Researcher: The target is a DUF222 domain-containing protein from Acidimicrobiales.

Its sequence: MLSFERRMATAMIGTDDEQVRRDVVAFVDGSLAAMPEVLRFGIASIGIGADAWDRARHLGRPGEAEATLAWIEDHPIGLVRQWARAIRSLVLFAENEMLEASAASSLG

The starting nanobody, numbered sequentially along the chain: EVQLVESGGGLVQAGGSLRLSCAASGSISDSFYIGWYRQAPGKQRVVVASIILFGFPLYSNSVKGRFTISRDNAKNTVYLQMNSLKPEDTAVYYCWLEESPYLNYWGQGTQVTVSS

The predicted pose of the binder on its target:
């Protein structure tokens, strides 16, 4: 899992529970690793480009994670927006696995 | 503006199959994120399947290997093929379509009931 992919996935997590956050990141990492190589390469390449663009906007430093996430989600280039939604979908599926466990216990 | 209508739900015995359809009133482009959620009685609505970047399908672990999501852009329709159904798959199934983080559409839902 590339650094930028981790930063954006972490910014998308809706809970402050550290164990759930670690479990979500591990799920996303495993999902990316299990993808066909061509798809994994495409996702990584778009992320590398977006990270480089974000750093260029901030004098070589990464922007604040939540602000960068908002920027890529509203990006004028559709492929960058689709990248963000792909990562968010992986996070969403991971969180739903945790939510289903919580809903069974009624702790929610 | 897009309206979504689900169909294909019903009563089926465990081990059976159903195919859900979601007809859209407008054109579904490849840039739209499309998926299926379900809501079991007394539970929150949870994601079941989605089509993401490059047409790649995602599935929740509870349905992986049993359900197949697909779409037919010519017919403006999204499908969920549900095989090897279990009683725990009993829920109202919702089609959803996301145009942007702030603009998404939901269908009315279709009931799926799996008897043991």
């Amino acid at each position: 899992m590339l650094s930028f992919e981790r930063r954006m996935a972490t910014a998308m997590i809706g809970t402050d529970d550290e164990q759930v956050r670690r479990d979500v990141v591990a799920f996303v990492d495993g999902s990316l690793a299990a993808m066909p190589e061509v798809l994994r390469f495409g996702i990584a390449s778009i992320g590398i480009g977006a990270d480089a663009w974000d750093r260029a906007r901030h004098l070589g430093r990464p922007g604040e994670a939540e602000a960068t996430l908002a920027w890529i989600e509203d990006h004028p280039i559709g492929l960058v927006r689709q990248w963000a939604r792909a990562i968010r979908s992986l996070v969403l599926f991971a969180e739903n696995e945790m939510l289903e466990a919580s809903a069974a216990s009624s702790l929610g | 503006e897009v309206q979504l209508v689900e169909s294909g739900g019903g009563l089926v015995q465990a081990g059976g199959s159903l195919r859900l359809s979601c007809a859209a009133s407008g054109s579904i482009s490849d840039s739209f994120y499309i998926g299926w959620y379900r809501q079991a009685p007394g539970k929150q609505r949870v994601v079941v399947a989605s089509i993401i970047l490059f047409g790649f399908p995602l599935y929740s672990n509870s349905v992986k290997g049993r359900f197949t999501i697909s779409r037919d852009n010519a017919k403006n329709t999204v499908y969920l093929q549900m095989n090897s159904l279990k009683p725990e798959d009993t829920a109202v199934y919702y089609c959803w379509l996301e145009e942007s983080p702030y603009l998404n559409y939901w269908g009315q839902g279709t009931q799926v009931t799996v008897s043991s």

Modeller: Every structure and outcome here is a computed prediction, and no affinity is measured.

Researcher: What happens with S31Y in the binder's CDR1 and Y59D in its CDR2?

Modeller: Predicted affinity decreases sharply. In the starting design, binder S31 only grazes target Q82, and binder Y59 only grazes target F93. The variant has no reliable binding pose, so there are no new contacts to interpret, and this pair alone cannot show which mutation is responsible.

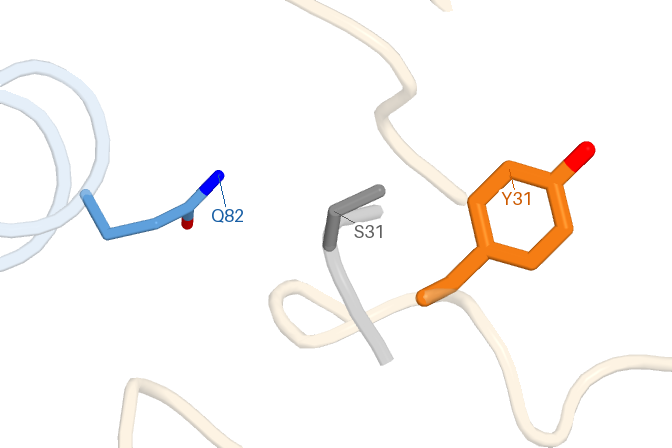
Close-up of S31Y near target Q82, with the old side chain gray, the new one orange and target residues blue. Dashes in these pictures mark polar contacts in a single prediction; the discussion ignores those that don't recur across predictions.

Researcher: And D30L, in CDR1 of the starting design?

Modeller: It causes a large decrease in predicted affinity. The aspartate brushes target Q82, whereas the leucine finds no lasting partner. Elsewhere, binder Y33, V47 and F54 lose packing against target Q82, L92 and G42 respectively, though other contacts form. A hydrophobic side chain with nothing to bury against may be a poor substitute for a charged one.

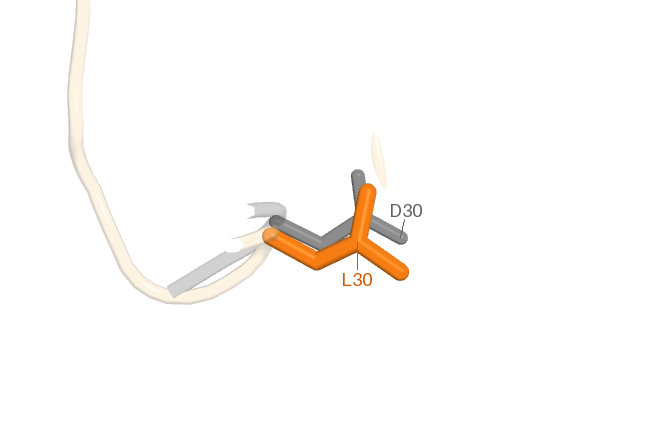
Close-up of D30L, with the old binder laid onto the new pose and no target residue near enough to draw.

Researcher: Suppose S31Y is paired with S100Y, in CDR3.

Modeller: Again predicted affinity decreases steeply. Two small serines with little or no target contact become bulky aromatics, and the binder can no longer be placed with confidence. Crowding is one possibility, but the two effects cannot be separated. The starting sequence remains the working design.

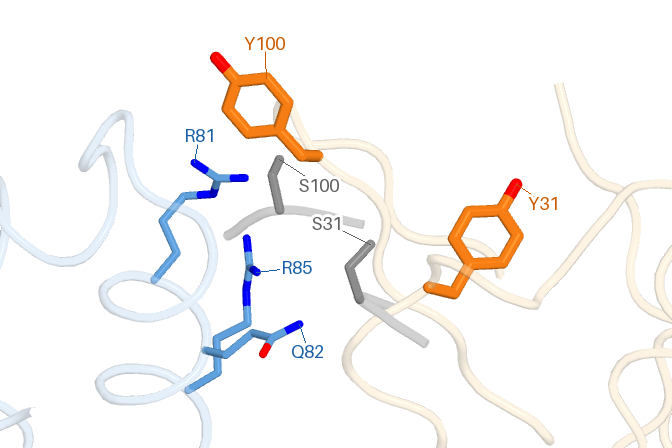
Close-up of S100Y and S31Y with target R81, Q82 and R85, the variant laid onto the earlier design's pose.

Researcher: What does Y59D do by itself?

Modeller: It is enough for a large decrease in predicted affinity. Like the tyrosine, the aspartate only skims target F93, and binder Y33 loses its packing on target A86. Those small changes hardly explain the result. The tyrosine may help support the nanobody's own structure next to the binding surface.

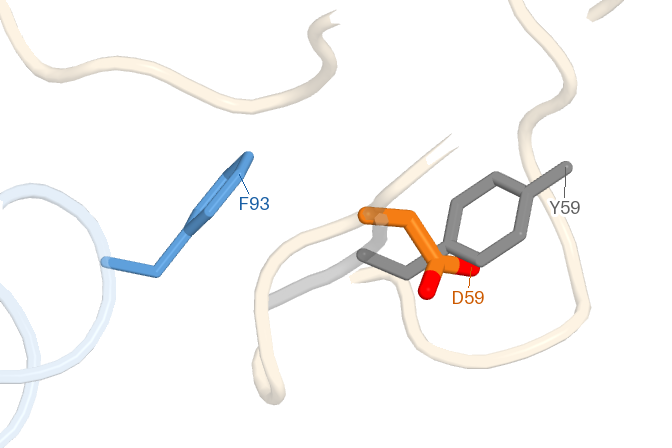
Close-up of Y59D beside target F93.

Researcher: How about S31L in the binder?

Modeller: Predicted affinity is about the same. The light touch on target Q82 gives way to a hydrogen bond with target R85, made through the binder's backbone rather than the leucine side chain. Binder I52 and L53 gain packing, while Y33 loses its hydrogen bond to the backbone of target A86 and V47 leaves target L92. Gains and losses appear to cancel, and the serine stays.

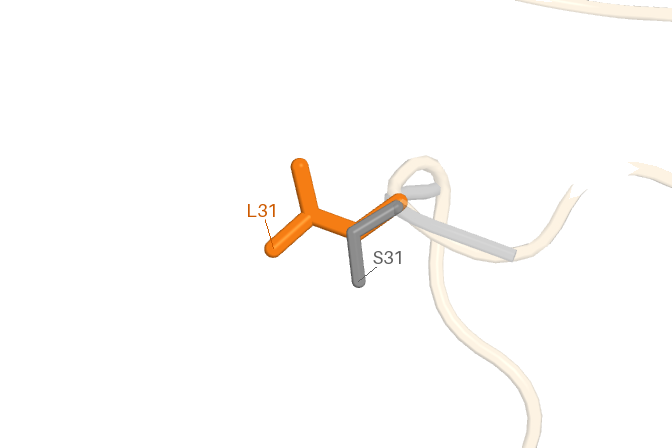
Close-up of S31L, with the old binder laid onto the new pose and no target residue within drawing range.

Researcher: What about L58S, in CDR2?

Modeller: The decrease in predicted affinity is large. The leucine lies against target S89, L90 and F93, a mostly hydrophobic patch on a helix, and with serine there is no dependable pose. Serine is probably too short to cover that surface.

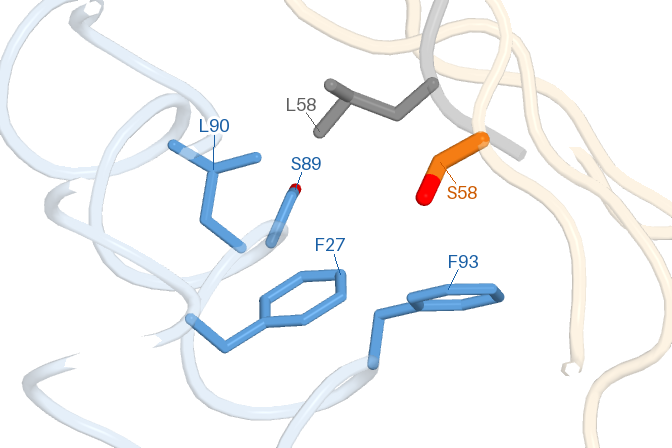
Close-up of L58S with target F27, S89, L90 and F93.

Researcher: How does S100E fare in CDR3?

Modeller: Predicted affinity decreases. The serine has no stable contact, while the glutamate forms a salt bridge with target R81. Binder L53 and P101 also gain packing, although Y33 loses its packing on target Q82. The contacts don't account for the decrease, and they show that a new salt bridge is no guarantee of improvement.

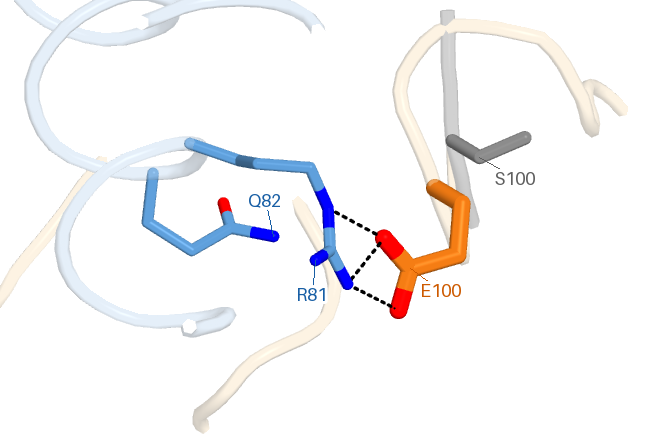
Close-up of S100E with target R81 and Q82, the old binder laid onto the new pose.

Researcher: And a glutamate in CDR2, with L58E?

Modeller: That also decreases predicted affinity, though less than serine does at this position. The glutamate still packs on target L90 and F93 but no longer on S89, which now hydrogen-bonds to binder S50. Binder Y33 again loses packing on target Q82. The longer side chain seems to preserve some coverage, at the likely cost of placing a charge against hydrophobic residues.

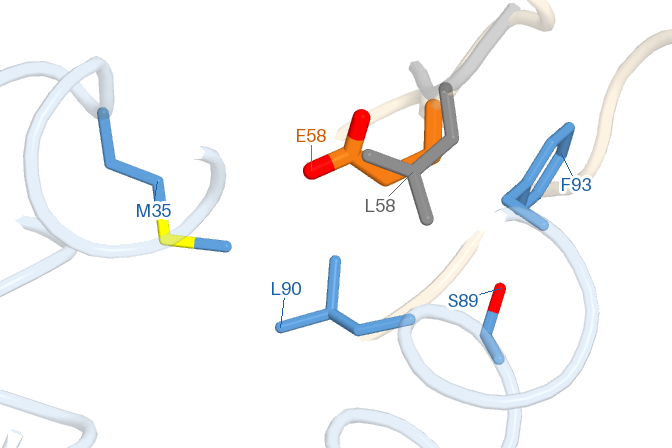
Close-up of L58E with target M35, S89, L90 and F93.

Researcher: Does D30Y in the binder change things?

Modeller: Predicted affinity decreases heavily. The tyrosine gives up the aspartate's faint contact with target Q82 without finding another, and binder Y33 stops packing on that glutamine too. Leucine behaves similarly, so the aspartate may matter for the shape or solvation of CDR1 more than for direct contact.

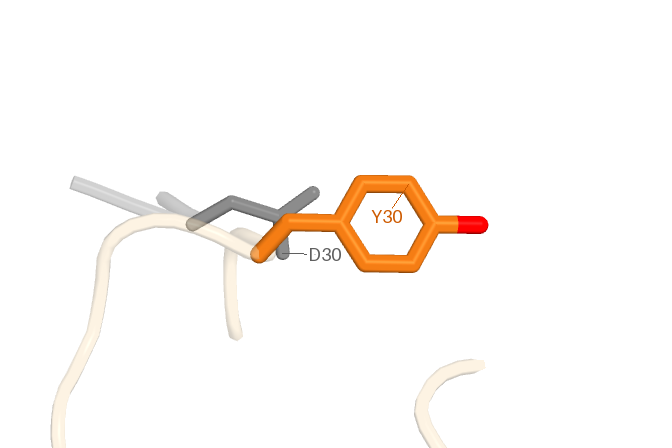
Close-up of D30Y, with no target residue close enough to be drawn.

Researcher: What is the effect of E99Y, in CDR3?

Modeller: A decrease in predicted affinity. Neither side chain holds a steady contact with the target, so the effect looks indirect. Binder F32 comes to rest on target R81, Q82 and R85, while Y33 loses packing on Q82 and A86 and its hydrogen bond to the A86 backbone. The exchange appears unfavorable here.

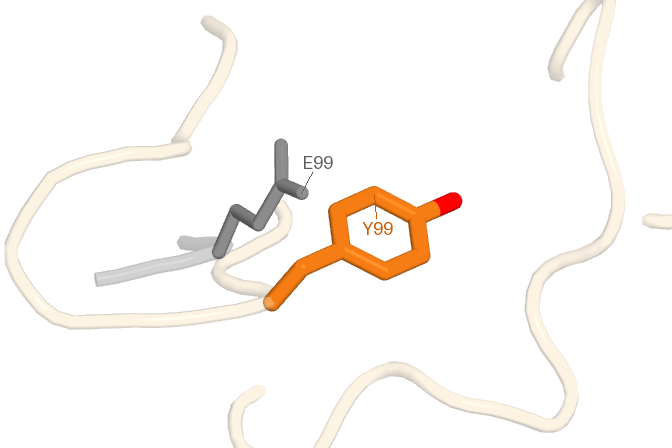
Close-up of E99Y, with no target residue near enough to show.

Researcher: What if P57L in CDR2 comes with E98Q in CDR3?

Modeller: Together they decrease predicted affinity. Binder position 57 has no consistent contact before or after. E98, however, forms a salt bridge with target R85, and the neutral glutamine packs on target L92 instead. The pose shifts, with binder F32 gaining contacts as Y33 loses them. Losing the charge pair is a plausible cause, but replacing the rigid proline could also matter.

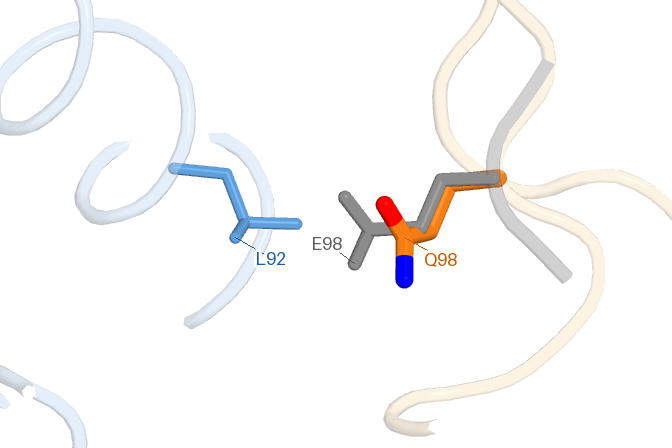
Close-up of E98Q with target L92, the old binder laid onto the new pose.

Researcher: And S100W in the binder, on its own?

Modeller: Predicted affinity decreases greatly. A serine that makes no steady contact becomes the largest side chain, and no trustworthy pose emerges. Taken with the glutamate and tyrosine variants, this suggests that the loop accommodates a small residue best here. The working design is still the starting one.

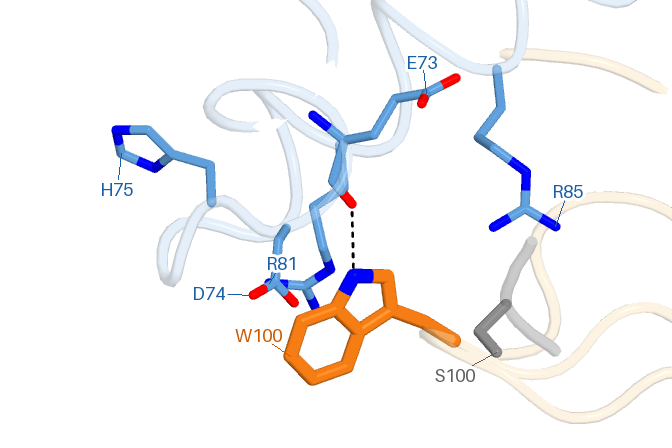
Close-up of S100W with target E73, D74, H75, R81 and R85.

Researcher: What comes of F56Y, in CDR2?

Modeller: Predicted affinity increases, and this variant becomes the working design. Both rings pack on target M35 and P36, in a loop, and on helical L39. The contacts are unchanged, so they don't explain the gain. Tyrosine may keep the hydrophobic packing while offering a more water-compatible edge.

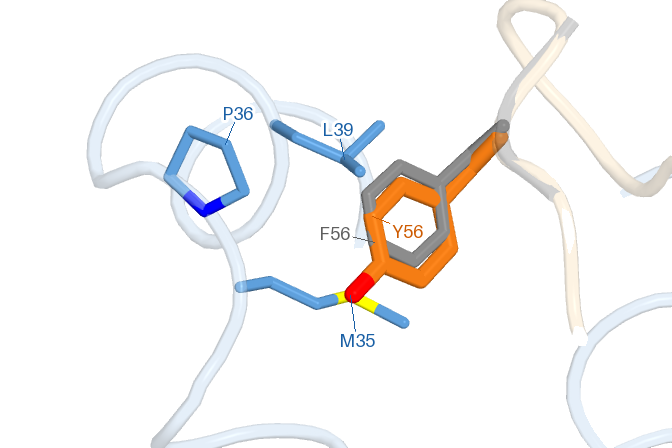
Close-up of F56Y with target M35, P36 and L39.

Researcher: On that background, what do the binder's CDR2 mutations S50V and L53I do?

Modeller: The pair decreases predicted affinity. Valine packs on target F93 as the serine does, and isoleucine adds target I43 and A86 to the leucine's contact with Q82. Binder E98 also gains a backbone hydrogen bond to target R85. These extra contacts leave the result unexplained. Both new residues branch close to the backbone, which might strain CDR2, but neither is tested alone and neither is kept.

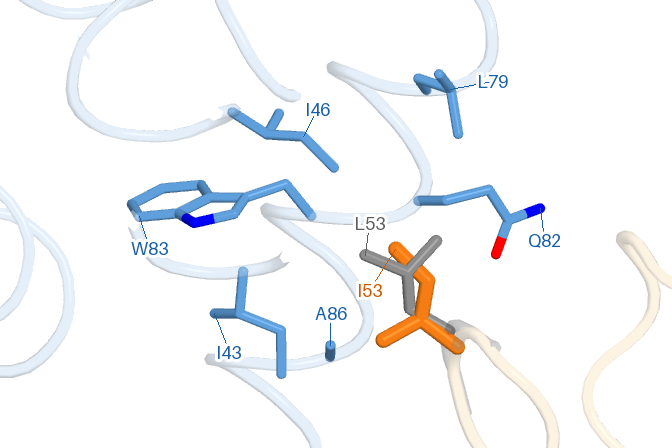
Close-up of L53I with target I43, I46, L79, Q82, W83 and A86.

Researcher: How does the working design respond to Y33E, in CDR1?

Modeller: With an increase in predicted affinity, so Y33E joins F56Y. The tyrosine packs on target Q82 and R85 and hydrogen-bonds to the Q82 backbone. The glutamate gives up Q82, keeps packing on R85 and forms a hydrogen bond with target S89. A negative side chain probably suits this polar stretch of helix, with the positive arginine alongside.

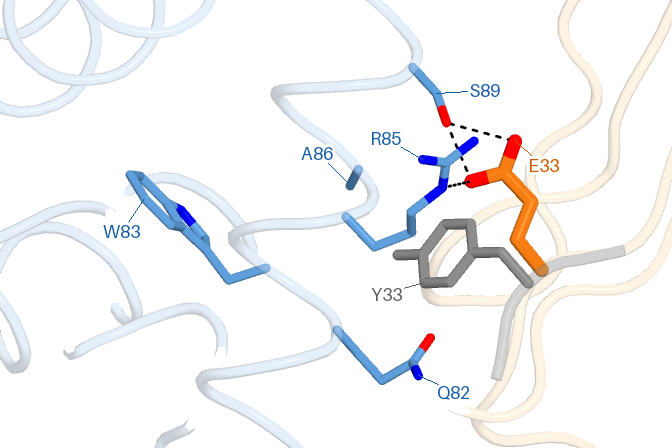
Close-up of Y33E with target Q82, W83, R85, A86 and S89.

Researcher: And L53P, in CDR2?

Modeller: Predicted affinity is essentially unchanged. Packing moves from target Q82 with leucine to R85 and A86 with proline. Binder D30, V46 and I52 gain contacts, while V47 leaves target L92, S50 leaves F93 and I52 leaves A86. The interface seems to rearrange without net benefit, and the working design keeps its leucine.

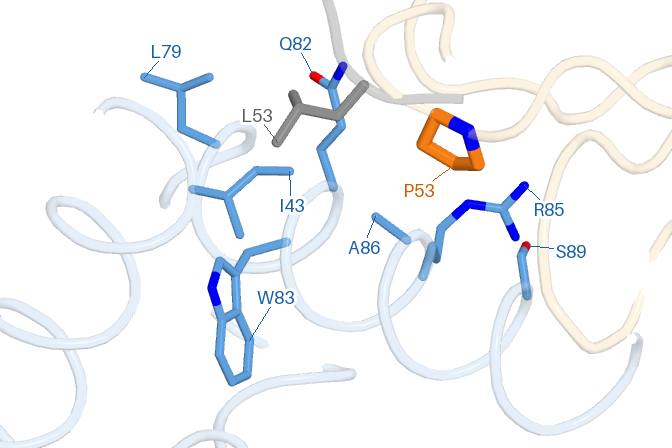
Close-up of L53P with target I43, L79, Q82, W83, R85, A86 and S89.

Researcher: What about L58Q in CDR2 together with P101S in CDR3?

Modeller: This variant increases predicted affinity, and both mutations are carried forward. Compared with leucine, the glutamine loses target L90, retains packing on F93 and turns the S89 contact into a hydrogen bond. Serine replaces the proline's packing on target E73 with a hydrogen bond to its backbone. Binder F32 also settles against target R81, Q82 and R85, while binder S31 leaves Q82. Glutamine may offer the reach serine lacks at 58 without glutamate's charge, but the credit cannot be divided between the mutations.

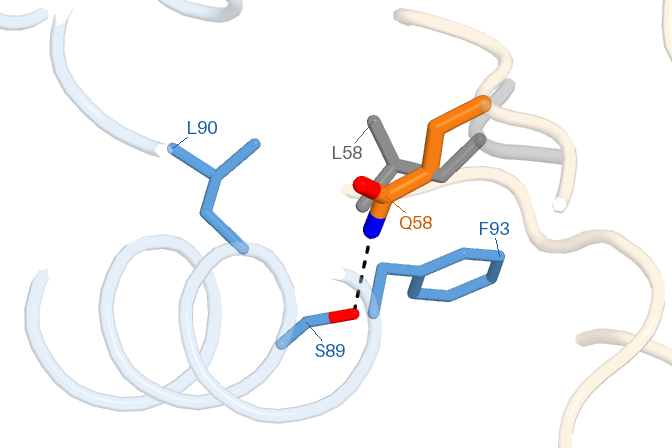
Close-up of L58Q with target S89, L90 and F93.

Researcher: What if that CDR3 serine changes again, with S101N?

Modeller: There is no clear change in predicted affinity. Asparagine keeps the hydrogen bond to the backbone of target E73, and both it and binder Y102 gain packing on that residue. Either small polar side chain appears adequate, so the serine stays.

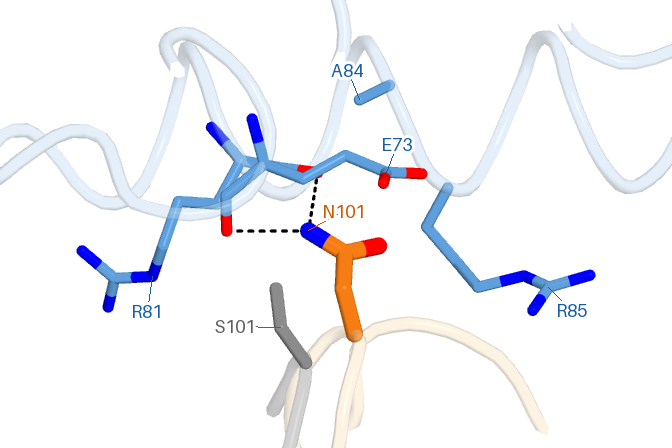
Close-up of S101N with target E73, R81, A84 and R85.

Researcher: Which design comes out best overall?

Modeller: The one carrying Y33E, F56Y, L58Q and P101S. Its predicted affinity is far higher than the starting design's, and its interface is modelled with confidence.

Its sequence: EVQLVESGGGLVQAGGSLRLSCAASGSISDSFEIGWYRQAPGKQRVVVASIILFGYPQYSNSVKGRFTISRDNAKNTVYLQMNSLKPEDTAVYYCWLEESSYLNYWGQGTQVTVSS

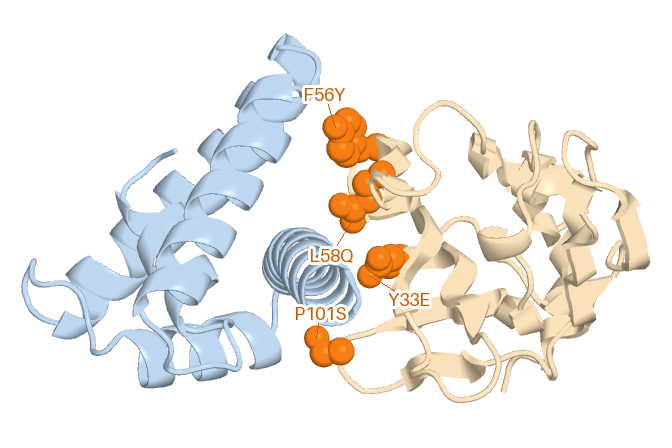
The whole final complex, with the target pale blue, the binder pale orange and the side chains that differ from the start as orange spheres.

Researcher: So what does this target want from a binder?

Modeller: The predictions favor negative charge near target R85, which forms salt bridges with both binder E33 and E98 in the final model. They also favor hydrogen-bonding partners for target S89, supplied by binder E33 and Q58. Position 58 seems to need a side chain long enough to reach target F93, preferably uncharged.

Hydrophobic packing surrounds these polar contacts. Binder F54 covers target L39, G42, I43 and I46, and Y56, preferred over phenylalanine, covers M35, P36 and L39. Binder F32 lies on target R81, Q82 and R85, with I52 on A86 and L53 on Q82. The framework contributes too, with binder V46, V47 and N61 meeting the target helix from L92 to E97. In CDR3, a small polar residue at 101 bonds to the backbone of target E73, and Y102 bonds to target D74.

The predictions disfavor leucine or tyrosine at binder position 30, serine or glutamate at 58, aspartate at 59, tyrosine at 99 and larger side chains at 100. Most of those positions make little direct contact, so they favor leaving D30, Y59, E99 and S100 in place even where a mutation might seem free to add one.